# Mutating a nanobody against a RelE/ParE-family toxin: a worked example

The target is a type II toxin-antitoxin system RelE/ParE family toxin from *Endozoicomonas*.

Target sequence: MKVRLSVAARDDYRKIATYLDEHCPAVTDRILDTLKFNLDRLQDHPMAGNKVGRYRKIQVVGTPYVMYYLLTTSELLVVRIFHEKQKR

Starting nanobody, the first template, numbered sequentially along the chain: EVQLVESGGGLVQTGDSLRLSCAASGSIDFPLYLAWFRQAPGKQRELVARVRVSGGTNYADFAKVRFTISRDTAKQTVYLQMSSLRPEDTAVYYCAVKISNAFYWGQGTQVTVSS

A model of the two together, with the target as the first chain:
Amino acid sequence: MKVRLSVAARDDYRKIATYLDEHCPAVTDRILDTLKFNLDRLQDHPMAGNKVGRYRKIQVVGTPYVMYYLLTTSELLVVRIFHEKQKR
Amino acid sequence: EVQLVESGGGLVQTGDSLRLSCAASGSIDFPLYLAWFRQAPGKQRELVARVRVSGGTNYADFAKVRFTISRDTAKQTVYLQMSSLRPEDTAVYYCAVKISNAFYWGQGTQVTVSS
């Protein structure tokens, strides 16, 4: 199954990294690595997220972040990466 | 798959300036940082400078004053501005991206500084 990030999700990632480097620089690399690791795991288990309309939503274990993604027969598209308390 | 292509190397004289460019083909997902490394003949590859996805930079001691790393996030391009070049800067310069525990490397561009 092909996995990719939308333009919006790549921008979300950059903003997360910027926030962490500014406020919690000691943990930035660990959090970003954990996002990558969980996306790799999700590629193996694409149905793991809970359905929310057309999307699936999954908490990224070990972080305060949630990934929203679309799933087709051949592709997993991460559409957004939000903080769990972030509106939207 | 990430592919990195360096450009801007060449033969220059002591005291000259040179700007290296590195363009990424495709999308870079989950980078920790982009970097320039260099390798002189018979020596190990060494970090020159790096820039984090957040924009923070770090430099090797030999590069702190004379070199500047920057990136164009819209174009997924990283640059190395080198000033006051010296013969000891002669090396192949490599662009790299760090993703998790792995580096992905370009092919390198030769910089040769004559005395």
């Amino acid at each position: 199954m092909k996995v990719r990030l939308s333009v919006a999700a790549r921008d979300d990632y950059r903003k997360i990294a910027t926030y962490l480097d500014e406020h919690c620089p000691a943990v930035t690399d660990r959090i970003l690595d954990t996002l990558k690791f969980n996306l790799d795991r999700l590629q193996d288990h694409p149905m793991a997220g809970n359905k929310v309309g057309r999307y699936r939503k999954i908490q990224v274990v070990g972080t305060p972040y949630v990934m929203y993604y679309l799933l087709t027969t051949s592709e997993l598209l991460v559409v957004r990466i939000f903080h769990e308390k972030q509106k939207r | 798959e990430v592919q990195l292509v360096e450009s801007g190397g060449g033969l220059v004289q002591t005291g000259d300036s040179l700007r290296l460019s590195c363009a990424a083909s495709g999308s870079i997902d989950f980078p920790l940082y982009l970097a320039w490394f260099r390798q002189a003949p018979g020596k190990q590859r060494e970090l020159v400078a790096r820039v984090r996805v957040s924009g923070g930079t770090n430099y090797a001691d030999f590069a702190k004053v004379r070199f500047t790393i920057s990136r164009d996030t819209a174009k997924q391009t990283v640059y190395l501005q080198m000033s006051s070049l010296r013969p000891e800067d002669t090396a192949v310069y490599y662009c790299a991206v760090k993703i998790s525990n792995a580096f992905y490397w370009g092919q390198g561009t030769q910089v040769t500084v004559s005395s």

The structures and the effects on binding described here were all computed, not measured, and may be mistaken.

## Glycine 56 to valine

This mutant was superior to the starting design by the score, so valine 56 entered the template. Position 56 lies in CDR2, the second binding loop. Glycine, which has no side chain beyond a hydrogen, had made no lasting contact with the target. Valine came just within reach of the target's Asp21, a helix residue. The added nonpolar bulk may have helped to fill space at the edge of the interface, but so slight a contact explains little of the gain.

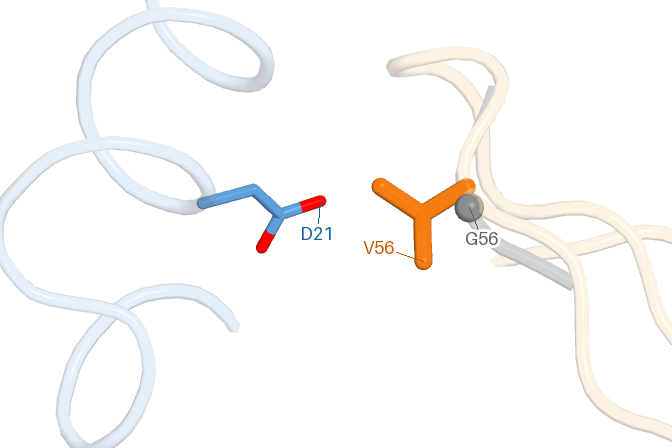
Glycine 56 to valine beside the target's Asp21, with the old side chain in gray, the new one in orange and the target residue in blue. Only one of the repeated predictions is pictured each time, with dashes for its possible hydrogen bonds; the discussion ignores those that don't recur across predictions.

## Phenylalanine 30 to methionine

The mutation was predicted to be helpful, and methionine 30 joined valine 56 in the template. Residue 30 sits in CDR1, the first binding loop, against a largely nonpolar patch of the target. Phenylalanine had lain against Leu5, Tyr13, Leu35, Lys36 and Leu39, while its backbone hydrogen-bonded to Tyr13. Methionine kept every one of these contacts, so the list does not account for the improvement. One possible reason is that methionine, slimmer and more flexible than an aromatic ring, fitted the same patch more comfortably.

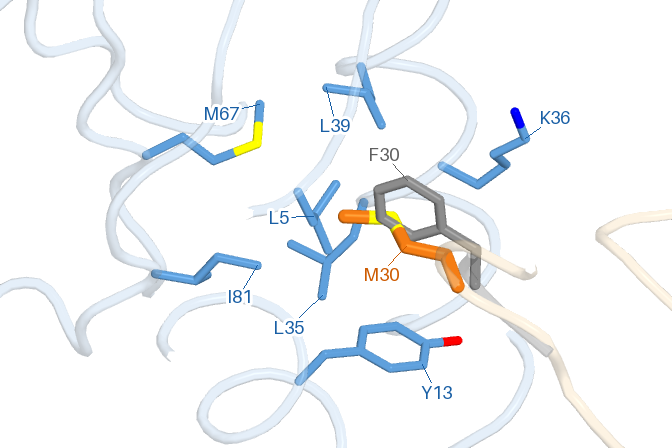
Phenylalanine 30 to methionine, with the target's Leu5, Tyr13, Leu35, Lys36, Leu39, Met67 and Ile81 drawn.

## Isoleucine 99 to tryptophan

By the score this mutant was inferior, and the template kept isoleucine 99. The residue belongs to CDR3, the third binding loop, where isoleucine rested against the target's Lys36. Tryptophan did the same. Elsewhere the binder even gained contacts: Arg52 reached the target's Thr28, Ser54 its Ala17 and Val56 its Asp21. The contacts therefore do not show what was lost. Tryptophan is much larger than isoleucine, and its bulk may have been hard to accommodate here.

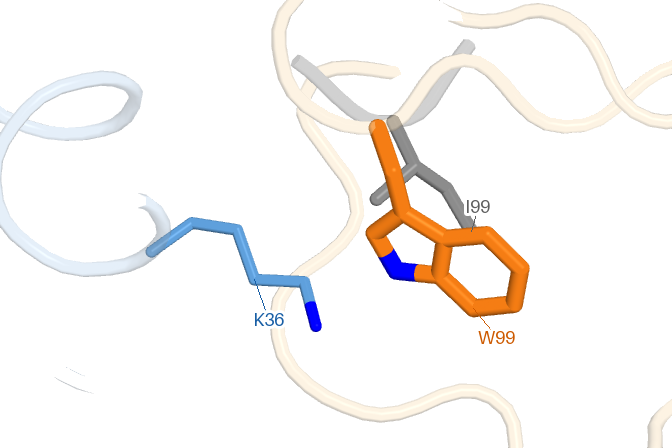
Isoleucine 99 to tryptophan, shown with the target's Lys36.

## Leucine 32 to aspartate and serine 54 to arginine

Together these mutations were predicted to be severely harmful, and neither was kept. In the template, the CDR1 residue leucine 32 lay against the target's Asp29 and Leu32. Serine 54, in CDR2, touched the target's Thr18 and Asp21 and hydrogen-bonded to Asp21. The double mutant gave no binding arrangement that could be trusted, so its new contacts cannot be read. Aspartate 32 would have brought a negative charge towards the target's own Asp29, a likely source of repulsion, but the pair does not reveal how much each mutation contributed.

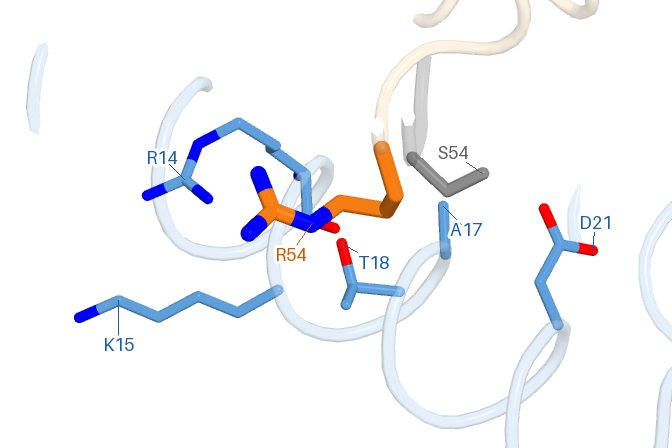
Serine 54 to arginine, laid onto the earlier design's pose, with the target's Arg14, Lys15, Ala17, Thr18 and Asp21 drawn.

## Serine 54 to asparagine and serine 100 to asparagine

This double mutant was far inferior by the score, and the template stayed as it was. Yet its contacts looked richer. Asparagine 54 kept the hydrogen bond to the target's Asp21, added one to the backbone of Ala17, and lay against Ala17 and Thr18. In CDR3, asparagine 100 settled against Lys36, where serine had made only glancing contact with Asp33 and Lys36. Binder Arg50 also gained a salt bridge to the target's Asp29. The one listed loss, between binder Met30 and the target's Leu39, seems too small to explain the result. Asparagine is larger than serine, and the extra size may have disturbed the fit at either position.

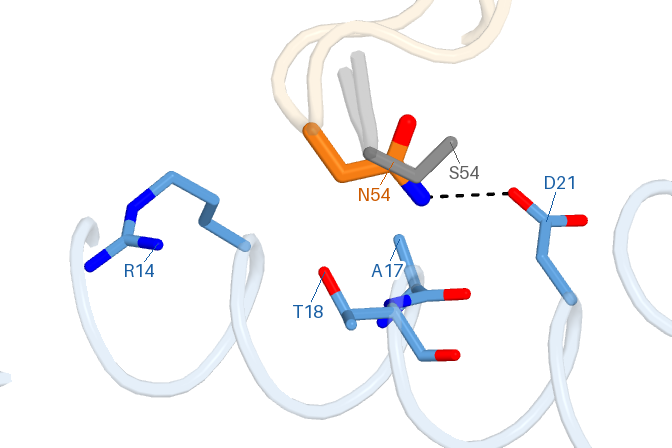
Serine 54 to asparagine, with the target's Arg14, Ala17, Thr18 and Asp21 drawn.

## Asparagine 101 to lysine

The mutation was predicted to be harmless, with no clear change in either direction, and it was not carried forward. Asparagine 101, in CDR3, had no steady contact with the target. Lysine formed a salt bridge with the target's Asp33, and binder Asp29 came to rest against the target's Arg4. Opposite charges explain the new pairing, but it brought no predicted benefit. A salt bridge at the rim of an interface may repay little more than the cost of stripping water from the two charges.

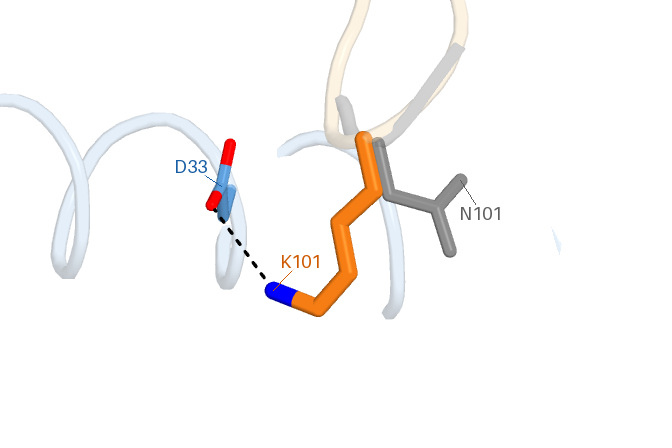
Asparagine 101 to lysine, shown with the target's Asp33.

## Proline 31 to phenylalanine

This mutant scored about level with the template, which retained proline 31. In CDR1, proline's contribution was a hydrogen bond from its backbone to the target's Tyr13, and phenylalanine preserved it. The large new ring made no listed contact of its own, although binder Asp29 gained contact with the target's Arg10 and binder Ser54 with Ala17. The likely lesson is that position 31 works mainly through its backbone, which would make the side chain less important.

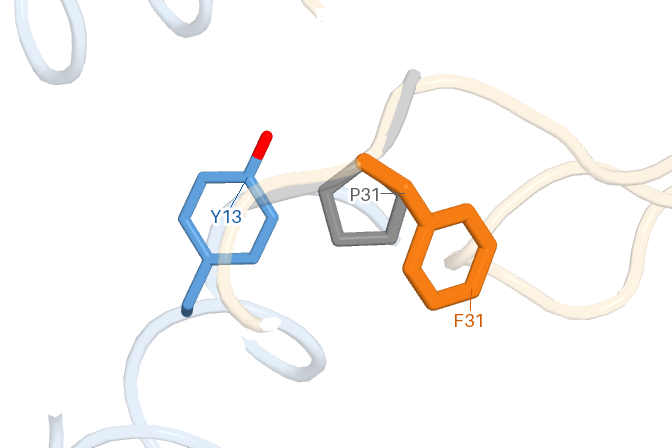
Proline 31 to phenylalanine, shown with the target's Tyr13.

## Serine 27 to aspartate and isoleucine 99 to tryptophan

The pair was predicted to be harmful, and the template was left unchanged. Serine 27, in CDR1, had only brushed the target's Arg10, and aspartate made no steady contact at all, despite carrying a charge opposite to arginine's. Tryptophan 99 again lay against Lys36, as isoleucine had. Binder Ser54 exchanged its packing against Asp21 for contact with Ala17, while Leu32 reached Asp33 and Arg52 reached Thr28. Since tryptophan 99 had already been inferior by itself, its bulk may account for the loss here too; the effect of aspartate 27 remains unknown.

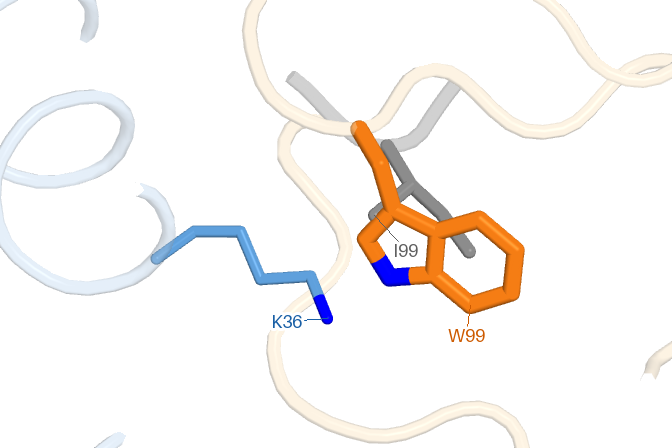
Isoleucine 99 to tryptophan in the double mutant, shown with the target's Lys36.

## Leucine 32 to isoleucine and asparagine 101 to lysine

This combination was superior by the score, and both mutations entered the template. Isoleucine 32 kept its contact with the target's Leu32 but gave up the one with Asp29. Lysine 101 now only grazed Asp33, while binder Ser100 settled against Lys36. Lysine 101 alone had made no real difference, so the gain depended on isoleucine 32, either by itself or in partnership with lysine. Isoleucine is as nonpolar as leucine but differently shaped, and may have suited the target's Leu32 better. It was not tested alone.

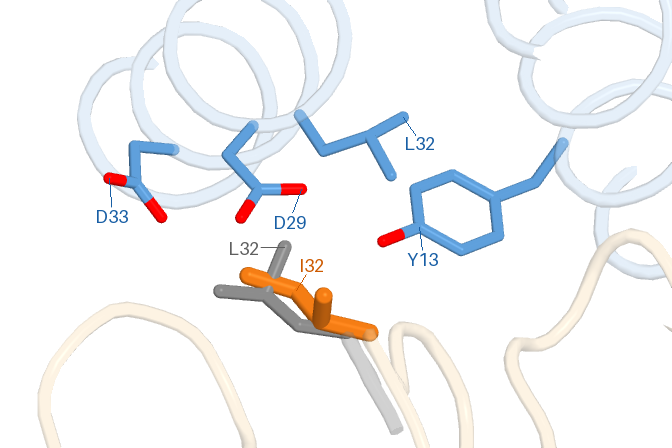
Leucine 32 to isoleucine, with the target's Tyr13, Asp29, Leu32 and Asp33 drawn.

## Arginine 52 to tyrosine

The mutation was predicted to be strongly harmful, and arginine 52 stayed. In CDR2, this arginine formed salt bridges with two target residues, Asp21 and Asp29, and also lay against Asp21. Tyrosine made only faint contact with Asp29. Nearby, binder Ser54 moved from Thr18 to Ala17. The probable cause is the loss of positive charge facing two acidic residues, which an uncharged tyrosine cannot replace.

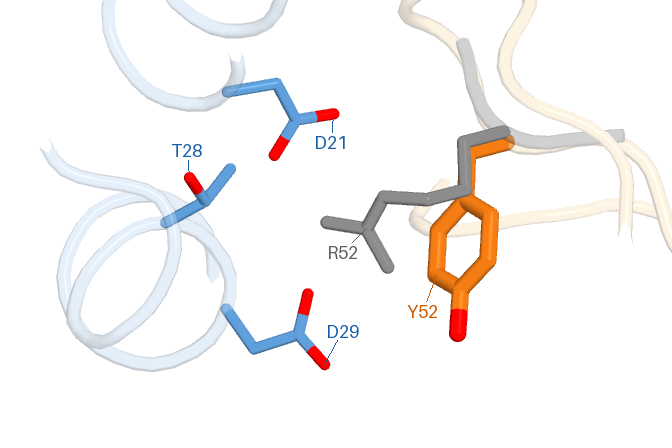
Arginine 52 to tyrosine, with the target's Asp21, Thr28 and Asp29 drawn.

## Methionine 30 to valine

By the score this mutant was far inferior, so methionine 30 remained in the template. Valine kept the backbone hydrogen bond to Tyr13 and the contacts with Leu5, Tyr13, Lys36 and Leu39, but no longer reached Leu35. New contacts formed elsewhere, from Ile32 to the target's Asp33, Ser54 to Ala17 and Val56 to Asp21, without making up the difference. Valine is nonpolar but shorter than methionine, and probably filled the patch less completely.

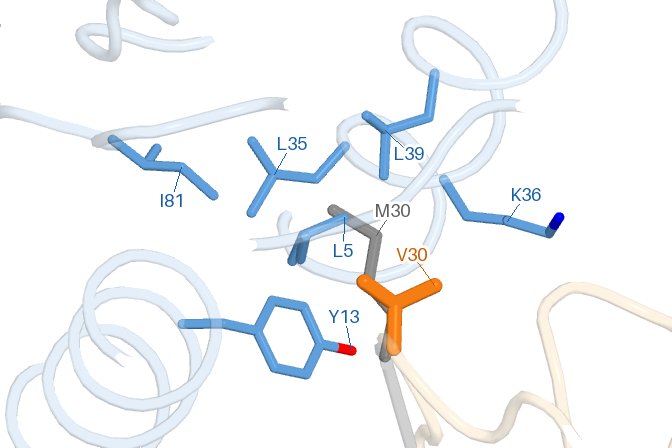
Methionine 30 to valine, with the target's Leu5, Tyr13, Leu35, Lys36, Leu39 and Ile81 drawn.

## Aspartate 29 to methionine and methionine 30 to tryptophan

The double mutant was predicted to be harmful, and the template kept both original residues. Its aspartate 29, in CDR1, formed a salt bridge with the target's Arg10, hydrogen-bonded to the backbone of Leu5, and lay against Arg4 and Leu5. Methionine 29 preserved only the packing. Tryptophan 30 kept all of methionine's contacts and added Ile81. A likely reason for the setback is the lost negative charge opposite Arg10, though tryptophan's bulk may also have contributed.

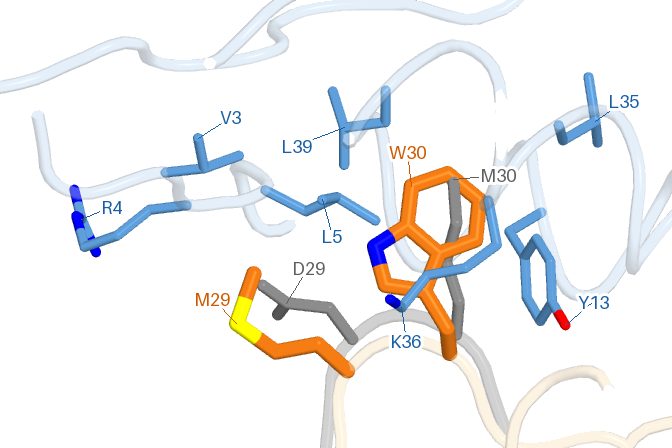
Aspartate 29 to methionine and methionine 30 to tryptophan, with the target's Val3, Arg4, Leu5, Tyr13, Leu35, Lys36 and Leu39 drawn.

## Arginine 52 to tryptophan

This mutant was far inferior by the score, and the template did not change. Tryptophan lay against the target's Asp29, but both salt bridges and the contact with Asp21 were gone, as was Ser54's contact with Thr18. Like tyrosine, tryptophan offered a large aromatic surface where the target presents acids. That surface apparently could not stand in for a positive charge.

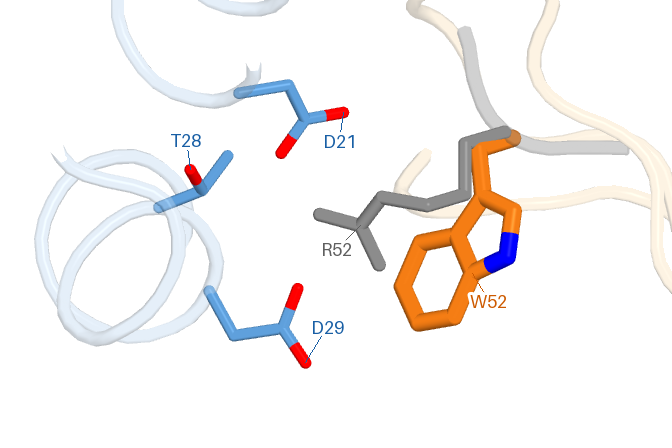
Arginine 52 to tryptophan, with the target's Asp21, Thr28 and Asp29 drawn.

## Serine 27 to glutamate and methionine 30 to isoleucine

Together these mutations were predicted to be severely harmful, and both were dropped. The model produced no dependable placement, so there are no new contacts to compare with serine 27's light touch on Arg10 or methionine 30's broad contact with the nonpolar patch. Isoleucine is shorter and stiffer than methionine, which may have mattered, as it may have for valine. Glutamate 27 changed at the same time, however, and its share cannot be separated.

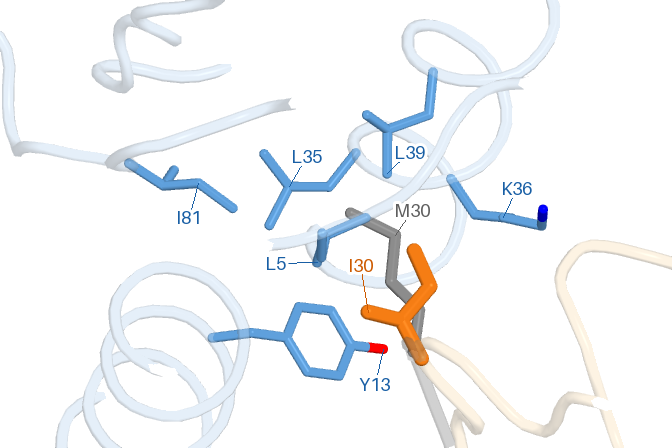
Methionine 30 to isoleucine, with the target's Leu5, Tyr13, Leu35, Lys36, Leu39 and Ile81 drawn.

## Arginine 52 to asparagine

The mutation was predicted to be strongly harmful, and arginine 52 was retained. Asparagine still hydrogen-bonded to the target's Asp21, and binder Arg50 formed a salt bridge with Asp29. Even so, Met30 lost Leu39, Ser54 lost its packing against Asp21, and Ile32 exchanged the target's Leu32 for Asp29 and Asp33. Asparagine is polar but neutral, which suggests that hydrogen bonding without the charge was not enough.

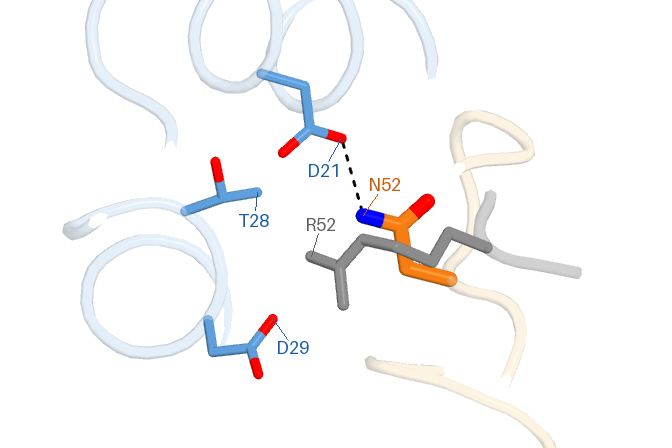
Arginine 52 to asparagine, with the target's Asp21, Thr28 and Asp29 drawn.

## Proline 31 to valine and arginine 52 to isoleucine

This pair was far inferior by the score, and neither mutation was adopted. Valine 31 kept the backbone hydrogen bond to Tyr13. Isoleucine 52 merely skimmed Asp21 and formed no salt bridge. Binder Asp29 lost its packing and hydrogen bond to Leu5, though it gained contact with Arg10, and Ser54 no longer packed against Asp21. The missing charge at position 52 is the likelier cause, but valine 31 was not tested separately.

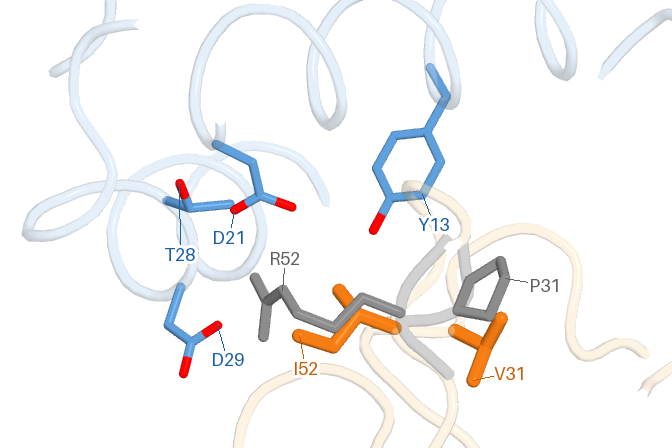
Proline 31 to valine and arginine 52 to isoleucine, with the target's Tyr13, Asp21, Thr28 and Asp29 drawn.

## The final design

The best design was the last template, carrying methionine 30, isoleucine 32, valine 56 and lysine 101. By the score it was far superior to the starting nanobody.

Final nanobody sequence: EVQLVESGGGLVQTGDSLRLSCAASGSIDMPIYLAWFRQAPGKQRELVARVRVSGVTNYADFAKVRFTISRDTAKQTVYLQMSSLRPEDTAVYYCAVKISKAFYWGQGTQVTVSS

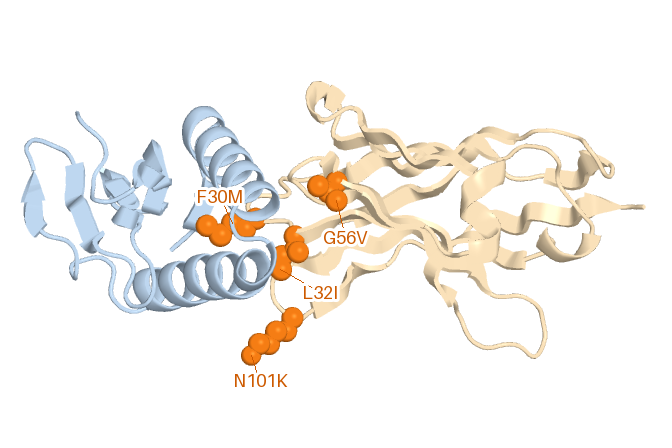
The whole final complex, with the target in pale blue, the binder in pale orange and the side chains that differ from the start as orange spheres.

## What this target wants from a binder

The predictions favor a positive charge at position 52, facing the target's Asp21 and Asp29. Tyrosine, tryptophan and asparagine each failed there alone, and isoleucine failed alongside another mutation. Arginine is the residue to keep.

Position 30 needs a long, flexible, nonpolar side chain against Leu5, Tyr13, Leu35, Lys36 and Leu39. Methionine was preferred to phenylalanine and valine in direct comparisons; isoleucine and tryptophan also did poorly, but only in pairs. Next to it, aspartate 29 is worth keeping for its pairing with Arg10, although its replacement was never isolated. Position 31 tolerated phenylalanine, probably because its backbone makes the contact.

At position 32, a nonpolar residue suits the target's Leu32. Isoleucine is favored, with lysine 101 as its partner, while aspartate is best avoided, with the caution that it was tried only in a pair. Small serine 54 remains the safer choice beside Thr18 and Asp21, since both pairs that replaced it fared badly. Valine is favored at position 56, and isoleucine over bulky tryptophan at position 99.

Finally, more contacts did not reliably mean a better prediction. Keeping the charges matched and the nonpolar patch well filled was the more useful guide.